An antibody Fv against a Helicobacter HP0268 domain

A tyrosine on a β-strand was the landmark of this site on the HP0268 domain-containing protein from Helicobacter. Hydrophobic residues surrounded it, and a lysine-rich loop ran nearby. Every structure and every effect on binding described here was computed, and none was measured.

Target sequence: MELKLAKNAHKSKVTTKTTCEDVLKKCTQGINIFYFDKENSHKDMQKACAFFQKAGHSTHLHEVRYGIDEESYIYELHII

Starting Fv: VH: QVQLTESGPGLVAPSQSLSITCTVSGFSLTSYAVHWVRQPPGKGLEWLVVIDTDGNTEYNSALKSRLSISKDNSKSQVFLKMNSLQTDDTAMYYCAREDFGLYWGQGTTLTVSS VL: DIELTQSPATLSVTPGDSVSLSCRASQSVLRMLHWYQQKSHESPRLLIKYASVLESGIPSRFSGSGSGTDFTLSINSVETEDFGMYFCQQDLSFPFTFGGGTKLEIK

Structure prediction before any mutation:
């Protein structure tokens, strides 16, 4: 499953693509907080959470705002 | 083993153009974005540009009119071009692979002098 | 642009001392802040990624903390090979920006 990392909170065509498998690998290296672009659907973020839960992790997913605009958000995912 | 190696002209006269090549090994340009960053002698680091896995780009707006980035995935090469060089463009130029932080090449020196 | 301000500009210490280097962002960068070491005539080396995750191969005397706008790089018991420049960098938004650096030097 392909996901878009939120490396640039501003609107740019540059994206960083990853997979749930690669994210899980990063967890084993000690990274436990990830930021995903709002272009990932809520449904896809829920599917990603299910993937990590099946792999034996707890997940906390929420939106993080970086301005006053409701549409200026990214996903923050804790994987423990 | 991940490796990035920059090669360029070394010395260029003012008003000329810079062309530098980043050759990568140990990873694919279809899997990781590559950035260019420069460092004037004895000074800090200035981010210049990125090219992502699909070939999309983002430029430092202060330099955008003079910068161009491209890549050849099959040759594992990223190319930086900079026009209208001036003496304050004298710096070390680095390419770097992005993977939760930056992994840097060894750099190549550019001196802009008459 | 997100400005990163490092302090102090220079830190003079004796080997064996423990030190903390500060990086402050002009607005929140969440945890998307990284630390690099640059020794004389070398390229930067990634030390700490995502504020607190130690890069593979970096000695455990290095650690990072913070989130949002305030970040700290700590070195427990400085060794002679640790002298050099230290930079913070954010990659939340373009342009990517670096702090001005802290020079760690022998007293």
């Amino acid at each position: 499953m392909e996901l878009k990392l939120a490396k640039n909170a501003h609107k740019s065509k540059v994206t960083t693509k990853t997979t749930c498998e690669d994210v899980l690998k990063k967890c084993t290296q000690g990274i436990n907080i990830f930021y995903f672009d709002k272009e990932n659907s809520h449904k896809d973020m829920q599917k990603a959470c299910a993937f990590f839960q099946k792999a034996g992790h707890s997940t906390h997913l929420h939106e993080v705002r970086y301005g006053i605009d409701e549409e200026s958000y990214i996903y923050e995912l804790h994987i423990i | 083993q991940v490796q990035l190696t920059e090669s360029g002209p070394g010395l260029v006269a003012p008003s000329q153009s810079l062309s530098i090549t980043c050759t990568v090994s140990g990873f694919s340009l279809t899997s990781y974005a590559v950035h260019w960053v420069r460092q004037p002698p004895g000074k800090g680091l200035e981010w210049l540009v990125v090219i992502d896995t699909d070939g999309n780009t983002e430029y430092n707006s202060a330099l955008k009119s003079r910068l161009s980035i491209s890549k050849d995935n099959s040759k594992s090469q990223v190319f930086l071009k900079m026009n209208s060089l001036q003496t304050d463009d004298t710096a070390m130029y680095y390419c770097a692979r992005e993977d939760f932080g930056l992994y840097w090449g060894q750099g190549t020196t550019l001196t802009v002098s008459s | 642009d997100i400005e990163l301000t490092q302090s102090p500009a220079t830190l003079s210490v004796t080997p064996g001392d423990s030190v903390s280097l500060s990086c402050r962002a002009s607005q929140s960068v969440l945890r998307m802040l990284h630390w690099y070491q640059q020794k004389s005539h070398e390229s930067p080396r990634l030390l700490i990624k995502y504020a607190s995750v130690l890069e593979s191969g970096i000695p455990s005397r290095f650690s990072g903390s913070g989130s949002g706008t305030d970040f700290t790089l700590s070195i427990n018991s400085v060794e002679t090979e640790d002298f050099g420049m230290y930079f913070c960098q954010q990659d939340l938004s373009f342009p990517f920006t670096f702090g001005g650096g802290t020079k760690l030097e022998i007293k």

Antibody residues carry H: or L: for the heavy or light chain and are numbered sequentially along each chain. Target residues have no prefix.

In the starting model, the light chain gathered around that tyrosine, Y35, while CDR-L3 followed the loop from K7 to V14. CDR-H2 covered the stretch from K13 to K17, and H:F100 of CDR-H3 nestled among L5, K26, I31 and F34. Acidic side chains paired with K7, K17 and K26. Each variant was built on the baseline, the best design up to that point.

The first variant combined L:H34F in CDR-L1 with L:S93D in CDR-L3 and gave a predicted gain. Position L:34 made no lasting target contact as either residue. The serine had only grazed N8 and A9, whereas the aspartate settled against N8. An acid plausibly suited this lysine-rich loop, although an indirect contribution from the phenylalanine could not be excluded. Both mutations entered the baseline.

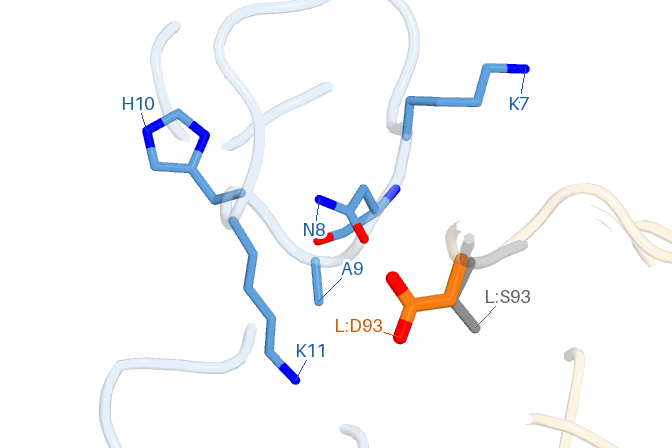
L:S93D beside K7 through K11, with the old side chain gray, the new one orange and target residues blue. These views use one predicted model apiece and draw its polar contacts as dashes; only those that persist from model to model count as bonds in the text.

L:D91G with L:D93N, both in CDR-L3, was predicted to weaken binding. The glycine gave up a salt bridge to K7, and the asparagine only brushed the N8 side of the loop. Removing two negative charges beside a basic segment was a likely cause, though their shares could not be separated. The baseline stayed.

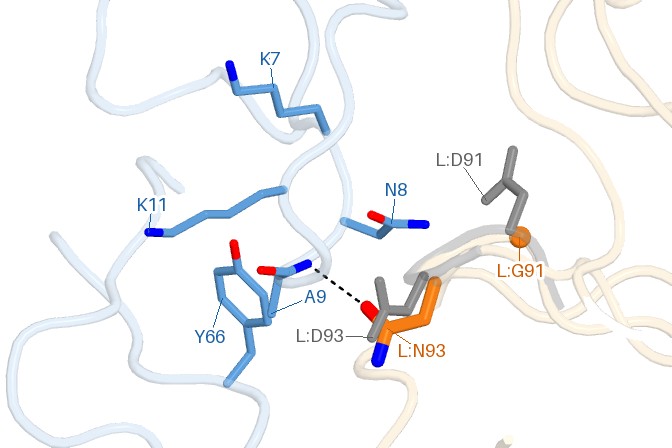
L:D91G and L:D93N near K7, N8, A9, K11 and Y66.

Pairing H:E58L in CDR-H2 with L:V53T in CDR-L2 was predicted to be neutral. The leucine replaced a hydrogen bond to S12 with simple packing. The threonine kept the valine's contacts with G30 and I31 and added a hydrogen bond to the G30 backbone. The two changes may have offset each other, or both may have been minor. Neither was kept.

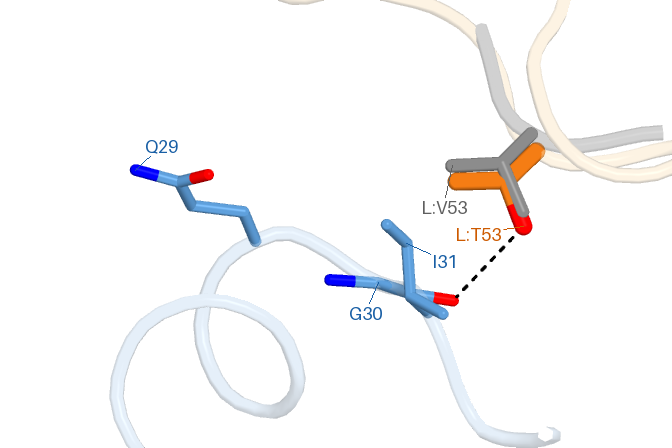
L:V53T next to Q29, G30 and I31.

H:D52N in CDR-H2 together with H:D99L in CDR-H3 produced a large predicted loss. H:D52 had touched V14 and hydrogen-bonded to the T15 backbone, and H:D99 had formed a salt bridge with K26. The variant could not be placed reliably on the target, so its contacts were unknown. Losing two acids against a lysine-rich surface was a plausible explanation, and the pair was discarded.

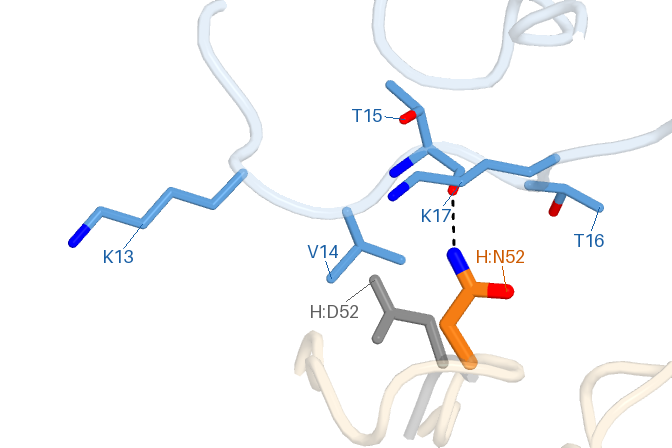
H:D52N with the target segment from K13 to K17.

With H:V50L and H:D52S, both in CDR-H2, the modelled interface deteriorated sharply. The leucine still reached V14, but the serine lost the hydrogen bond to T15 and hardly met the target. Nearby H:N56 also let go of K13 and V14. A short, uncharged residue at H:52, extra bulk at H:50, or both may have loosened this loop's hold. Both were dropped.

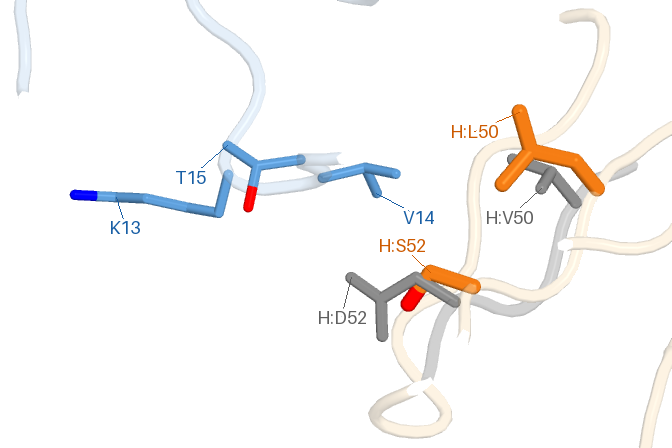
H:V50L and H:D52S facing K13, V14 and T15.

The single mutation L:L30F in CDR-L1 was predicted to strengthen binding. Leucine had contacted Y35, V64 and I74, and phenylalanine kept all three while extending to R65 and Y66. The broad ring probably covered this largely hydrophobic patch more fully. It joined the baseline.

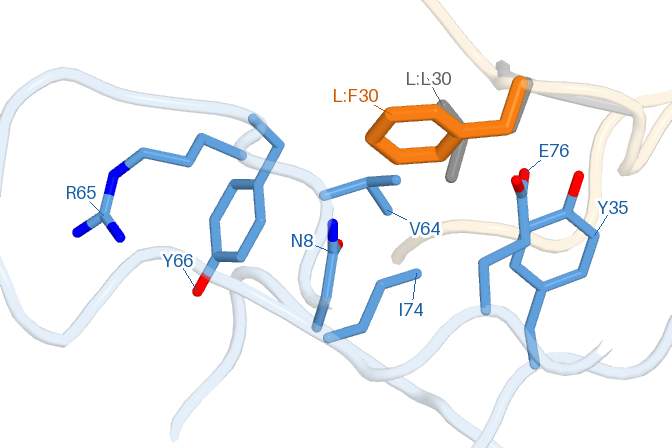
L:L30F among Y35, V64, R65, Y66 and I74.

L:M32I, also in CDR-L1, left predicted affinity essentially unchanged. Both side chains rested on Y35, suggesting that either hydrophobic shape could serve here. The methionine was retained.

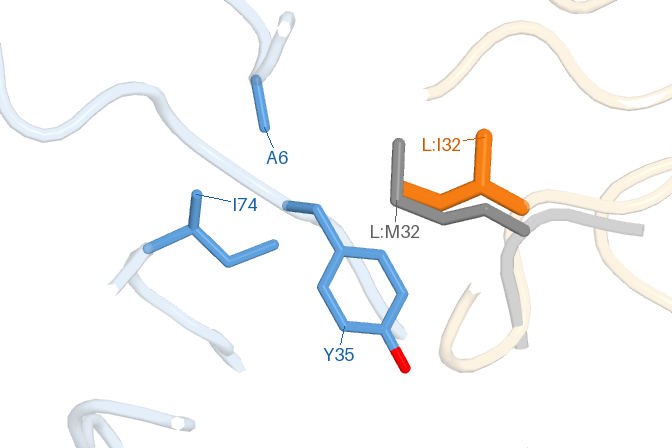
L:M32I beside A6, Y35 and I74.

The modelled interface improved with H:A33P in CDR-H1 and L:F94H in CDR-L3. Proline reached T16, where alanine had made no stable contact. Histidine kept the phenylalanine's contact with K7, gave up V14, and formed a backbone hydrogen bond to K11. Meanwhile H:E98 exchanged its K7 salt bridge for contact with T16. The loop seemed to fit better overall, but neither mutation could be credited alone. Both were carried forward.

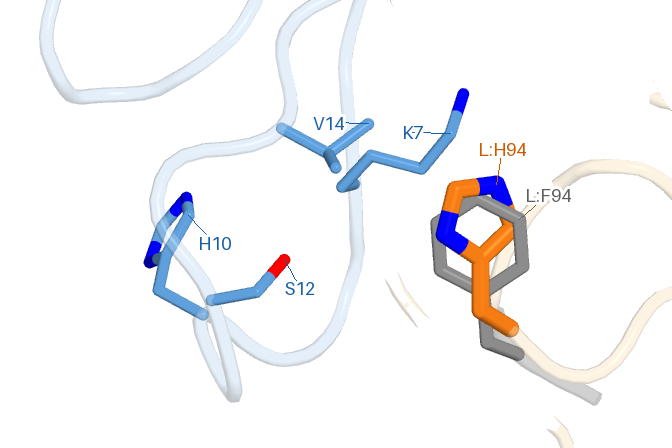
L:F94H near K7, H10, S12 and V14.

L:F30Q combined with L:R31S in CDR-L1 was predicted to be strongly deleterious. The phenylalanine had covered the patch beside Y35, and the arginine had lain along I33 and Y35, making a backbone hydrogen bond to the latter. No dependable binding pose emerged for the variant. Its smaller polar side chains presumably could not replace that packing, and the baseline stood.

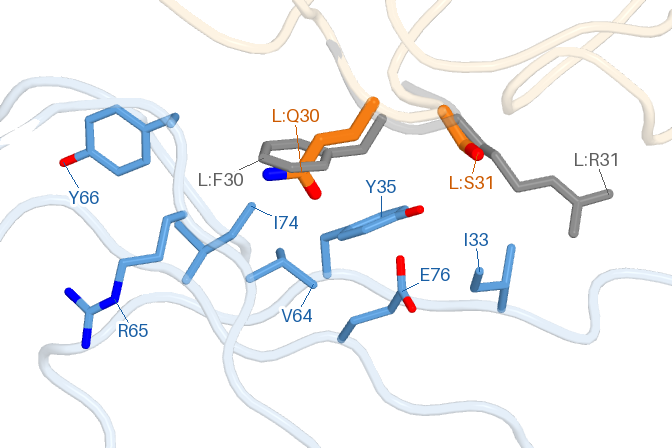
L:F30Q and L:R31S laid onto the baseline pose, with I33, Y35, V64, Y66 and I74.

Predicted affinity was much lower for L:R31N in CDR-L1 with L:Y50W in CDR-L2. Asparagine still touched Y35, but it hydrogen-bonded to the I33 backbone and the bond to Y35 was gone. Tryptophan added F34 to the tyrosine's contacts with I31 and I33. The shorter residue, the bulkier ring or both may have disturbed the fit along this strand. The pair was rejected.

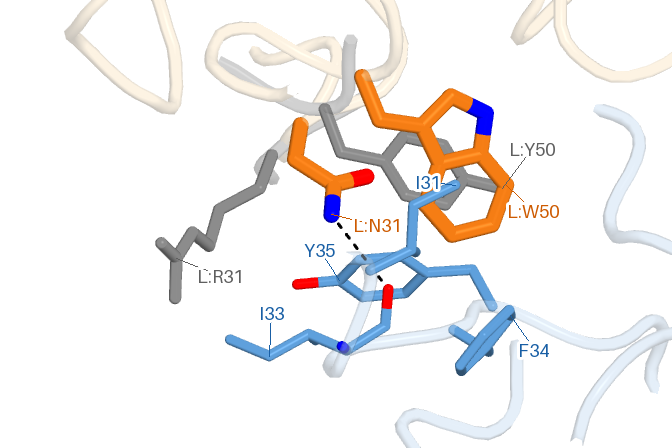
L:R31N and L:Y50W against I31, I33, F34 and Y35.

Another large predicted loss followed H:N56G in CDR-H2 with L:H94T in CDR-L3. Glycine gave up the asparagine's packing against K13 and scarcely reached V14. Threonine traded the histidine's K7 and K11 contacts for a hydrogen bond to N8. Salt bridges to K7 returned, but the one between H:D54 and K17 disappeared. Trimming side chains on both sides of the target loop probably left it poorly supported, and neither change was adopted.

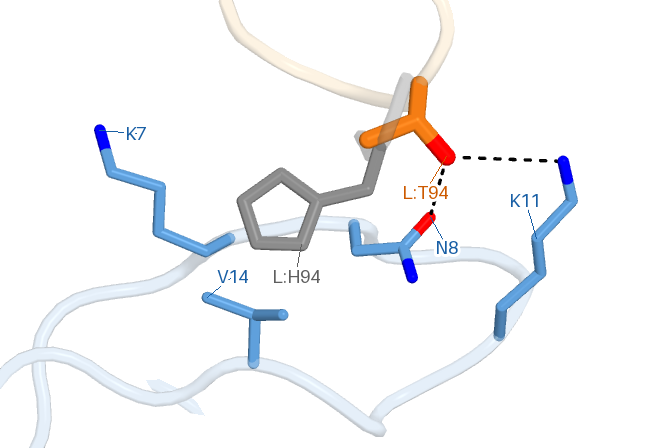
L:H94T near K7, N8, K11 and V14.

H:D52N, this time alone, was predicted to be deleterious. The amide preserved both the V14 contact and the hydrogen bond to T15. Around it, however, H:D54 lost K17, H:N56 lost K13, and H:E98 lost a hydrogen bond to T16 while regaining K7. Since asparagine and aspartate are nearly the same shape, the charge itself probably helped to seat this region. The aspartate stayed.

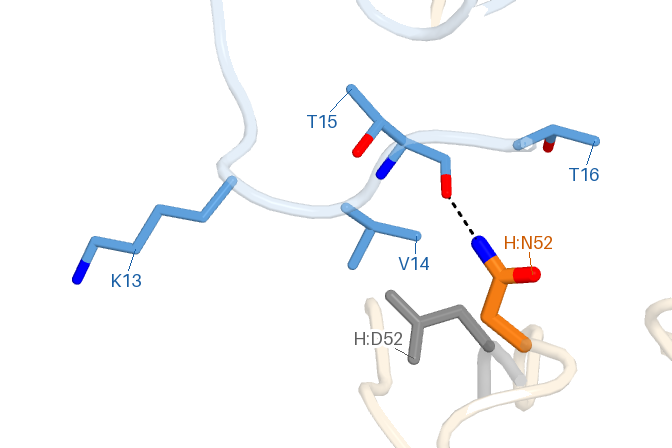
H:D52N alongside K13, V14, T15 and T16.

L:Q27M in CDR-L1 made no appreciable difference to predicted binding. Glutamine had skimmed N8, and methionine skimmed N8 and Y66, as might be expected at the rim of an interface. It was not kept.

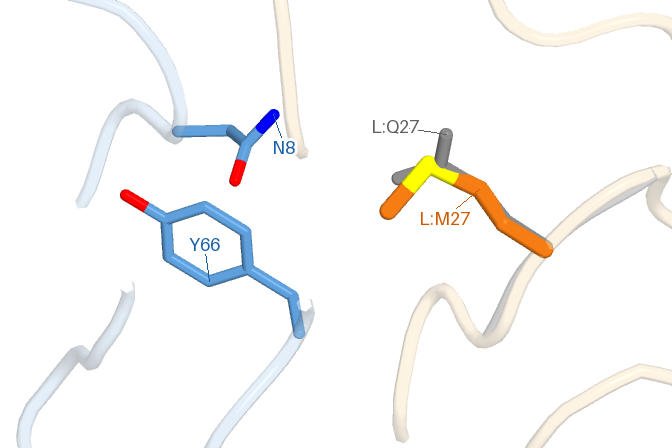
L:Q27M near N8 and Y66.

For L:Y50D in CDR-L2 with L:P95H in CDR-L3, predicted affinity was lower. The aspartate largely withdrew from I31 and I33, and the histidine lost the proline's faint contact with K11. L:D93 also lost a hydrogen bond to the A9 backbone. A small acid was probably a poor partner for two isoleucines, though replacing the proline could also have altered CDR-L3. The baseline was unchanged.

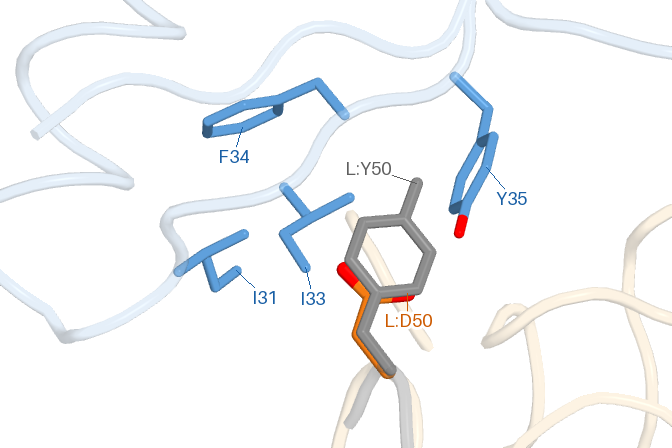
L:Y50D facing I31, I33, F34 and Y35.

L:M32E in CDR-L1 with L:L92M in CDR-L3 was predicted to weaken binding. Glutamate still lay against Y35, but neighbouring L:R31 lost both its packing and its hydrogen bond there. The new methionine kept the main-chain hydrogen bond with N8 while its side chain moved toward A6 and Y66. A charge may have been unwelcome where methionine and isoleucine had both fitted, but the pairing left this uncertain. Neither mutation was retained.

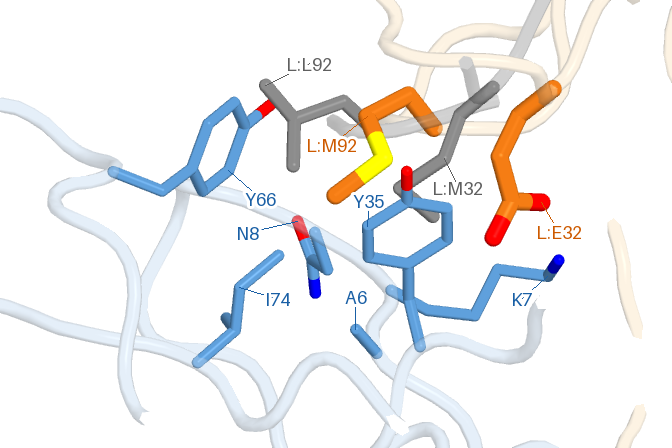
L:M32E and L:L92M among A6, K7, N8, Y35, Y66 and I74.

The best design therefore carried H:A33P, L:L30F, L:H34F, L:S93D and L:F94H. Its interface was modelled with confidence, and it showed a large predicted gain over the starting Fv.

Final Fv: VH: QVQLTESGPGLVAPSQSLSITCTVSGFSLTSYPVHWVRQPPGKGLEWLVVIDTDGNTEYNSALKSRLSISKDNSKSQVFLKMNSLQTDDTAMYYCAREDFGLYWGQGTTLTVSS VL: DIELTQSPATLSVTPGDSVSLSCRASQSVFRMLFWYQQKSHESPRLLIKYASVLESGIPSRFSGSGSGTDFTLSINSVETEDFGMYFCQQDLDHPFTFGGGTKLEIK

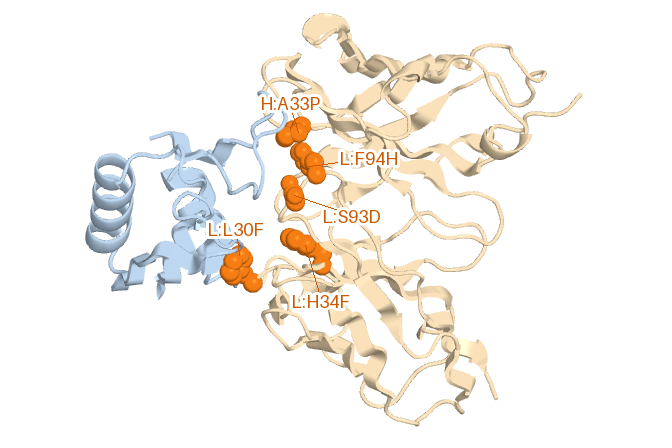
The final complex, with the target pale blue, the Fv pale orange and the mutated side chains as orange spheres.

Around Y35, the predictions favored broad hydrophobic coverage. The clearest case was an aromatic ring at L:30, reaching across V64, Y66 and I74. They also favored keeping arginine at L:31, a nonpolar residue at L:32, and tyrosine at L:50 against I31 and I33. H:F100 occupied the neighbouring patch, although it was never varied.

Along the lysine-rich loop, they favored acidic and polar side chains combined with backbone hydrogen bonds. Aspartate at H:52 was preferred even to its amide. The best model also had H:D54 paired with K17, H:D99 with K26, H:N56 against K13 and V14, and L:92 to L:94 hydrogen-bonded along N8, A9 and K11. Proline at H:33, aspartate at L:93 and histidine at L:94 were supported only as members of pairs.

The changes to avoid, on these predictions and mostly from paired mutations, were removing acids near the lysines, shortening the side chains that flanked the loop, and placing polar or charged groups on the hydrophobic patches. A salt bridge to K7 was no guarantee of improvement, since it reappeared in several variants with lower predicted affinity and was absent from the best design.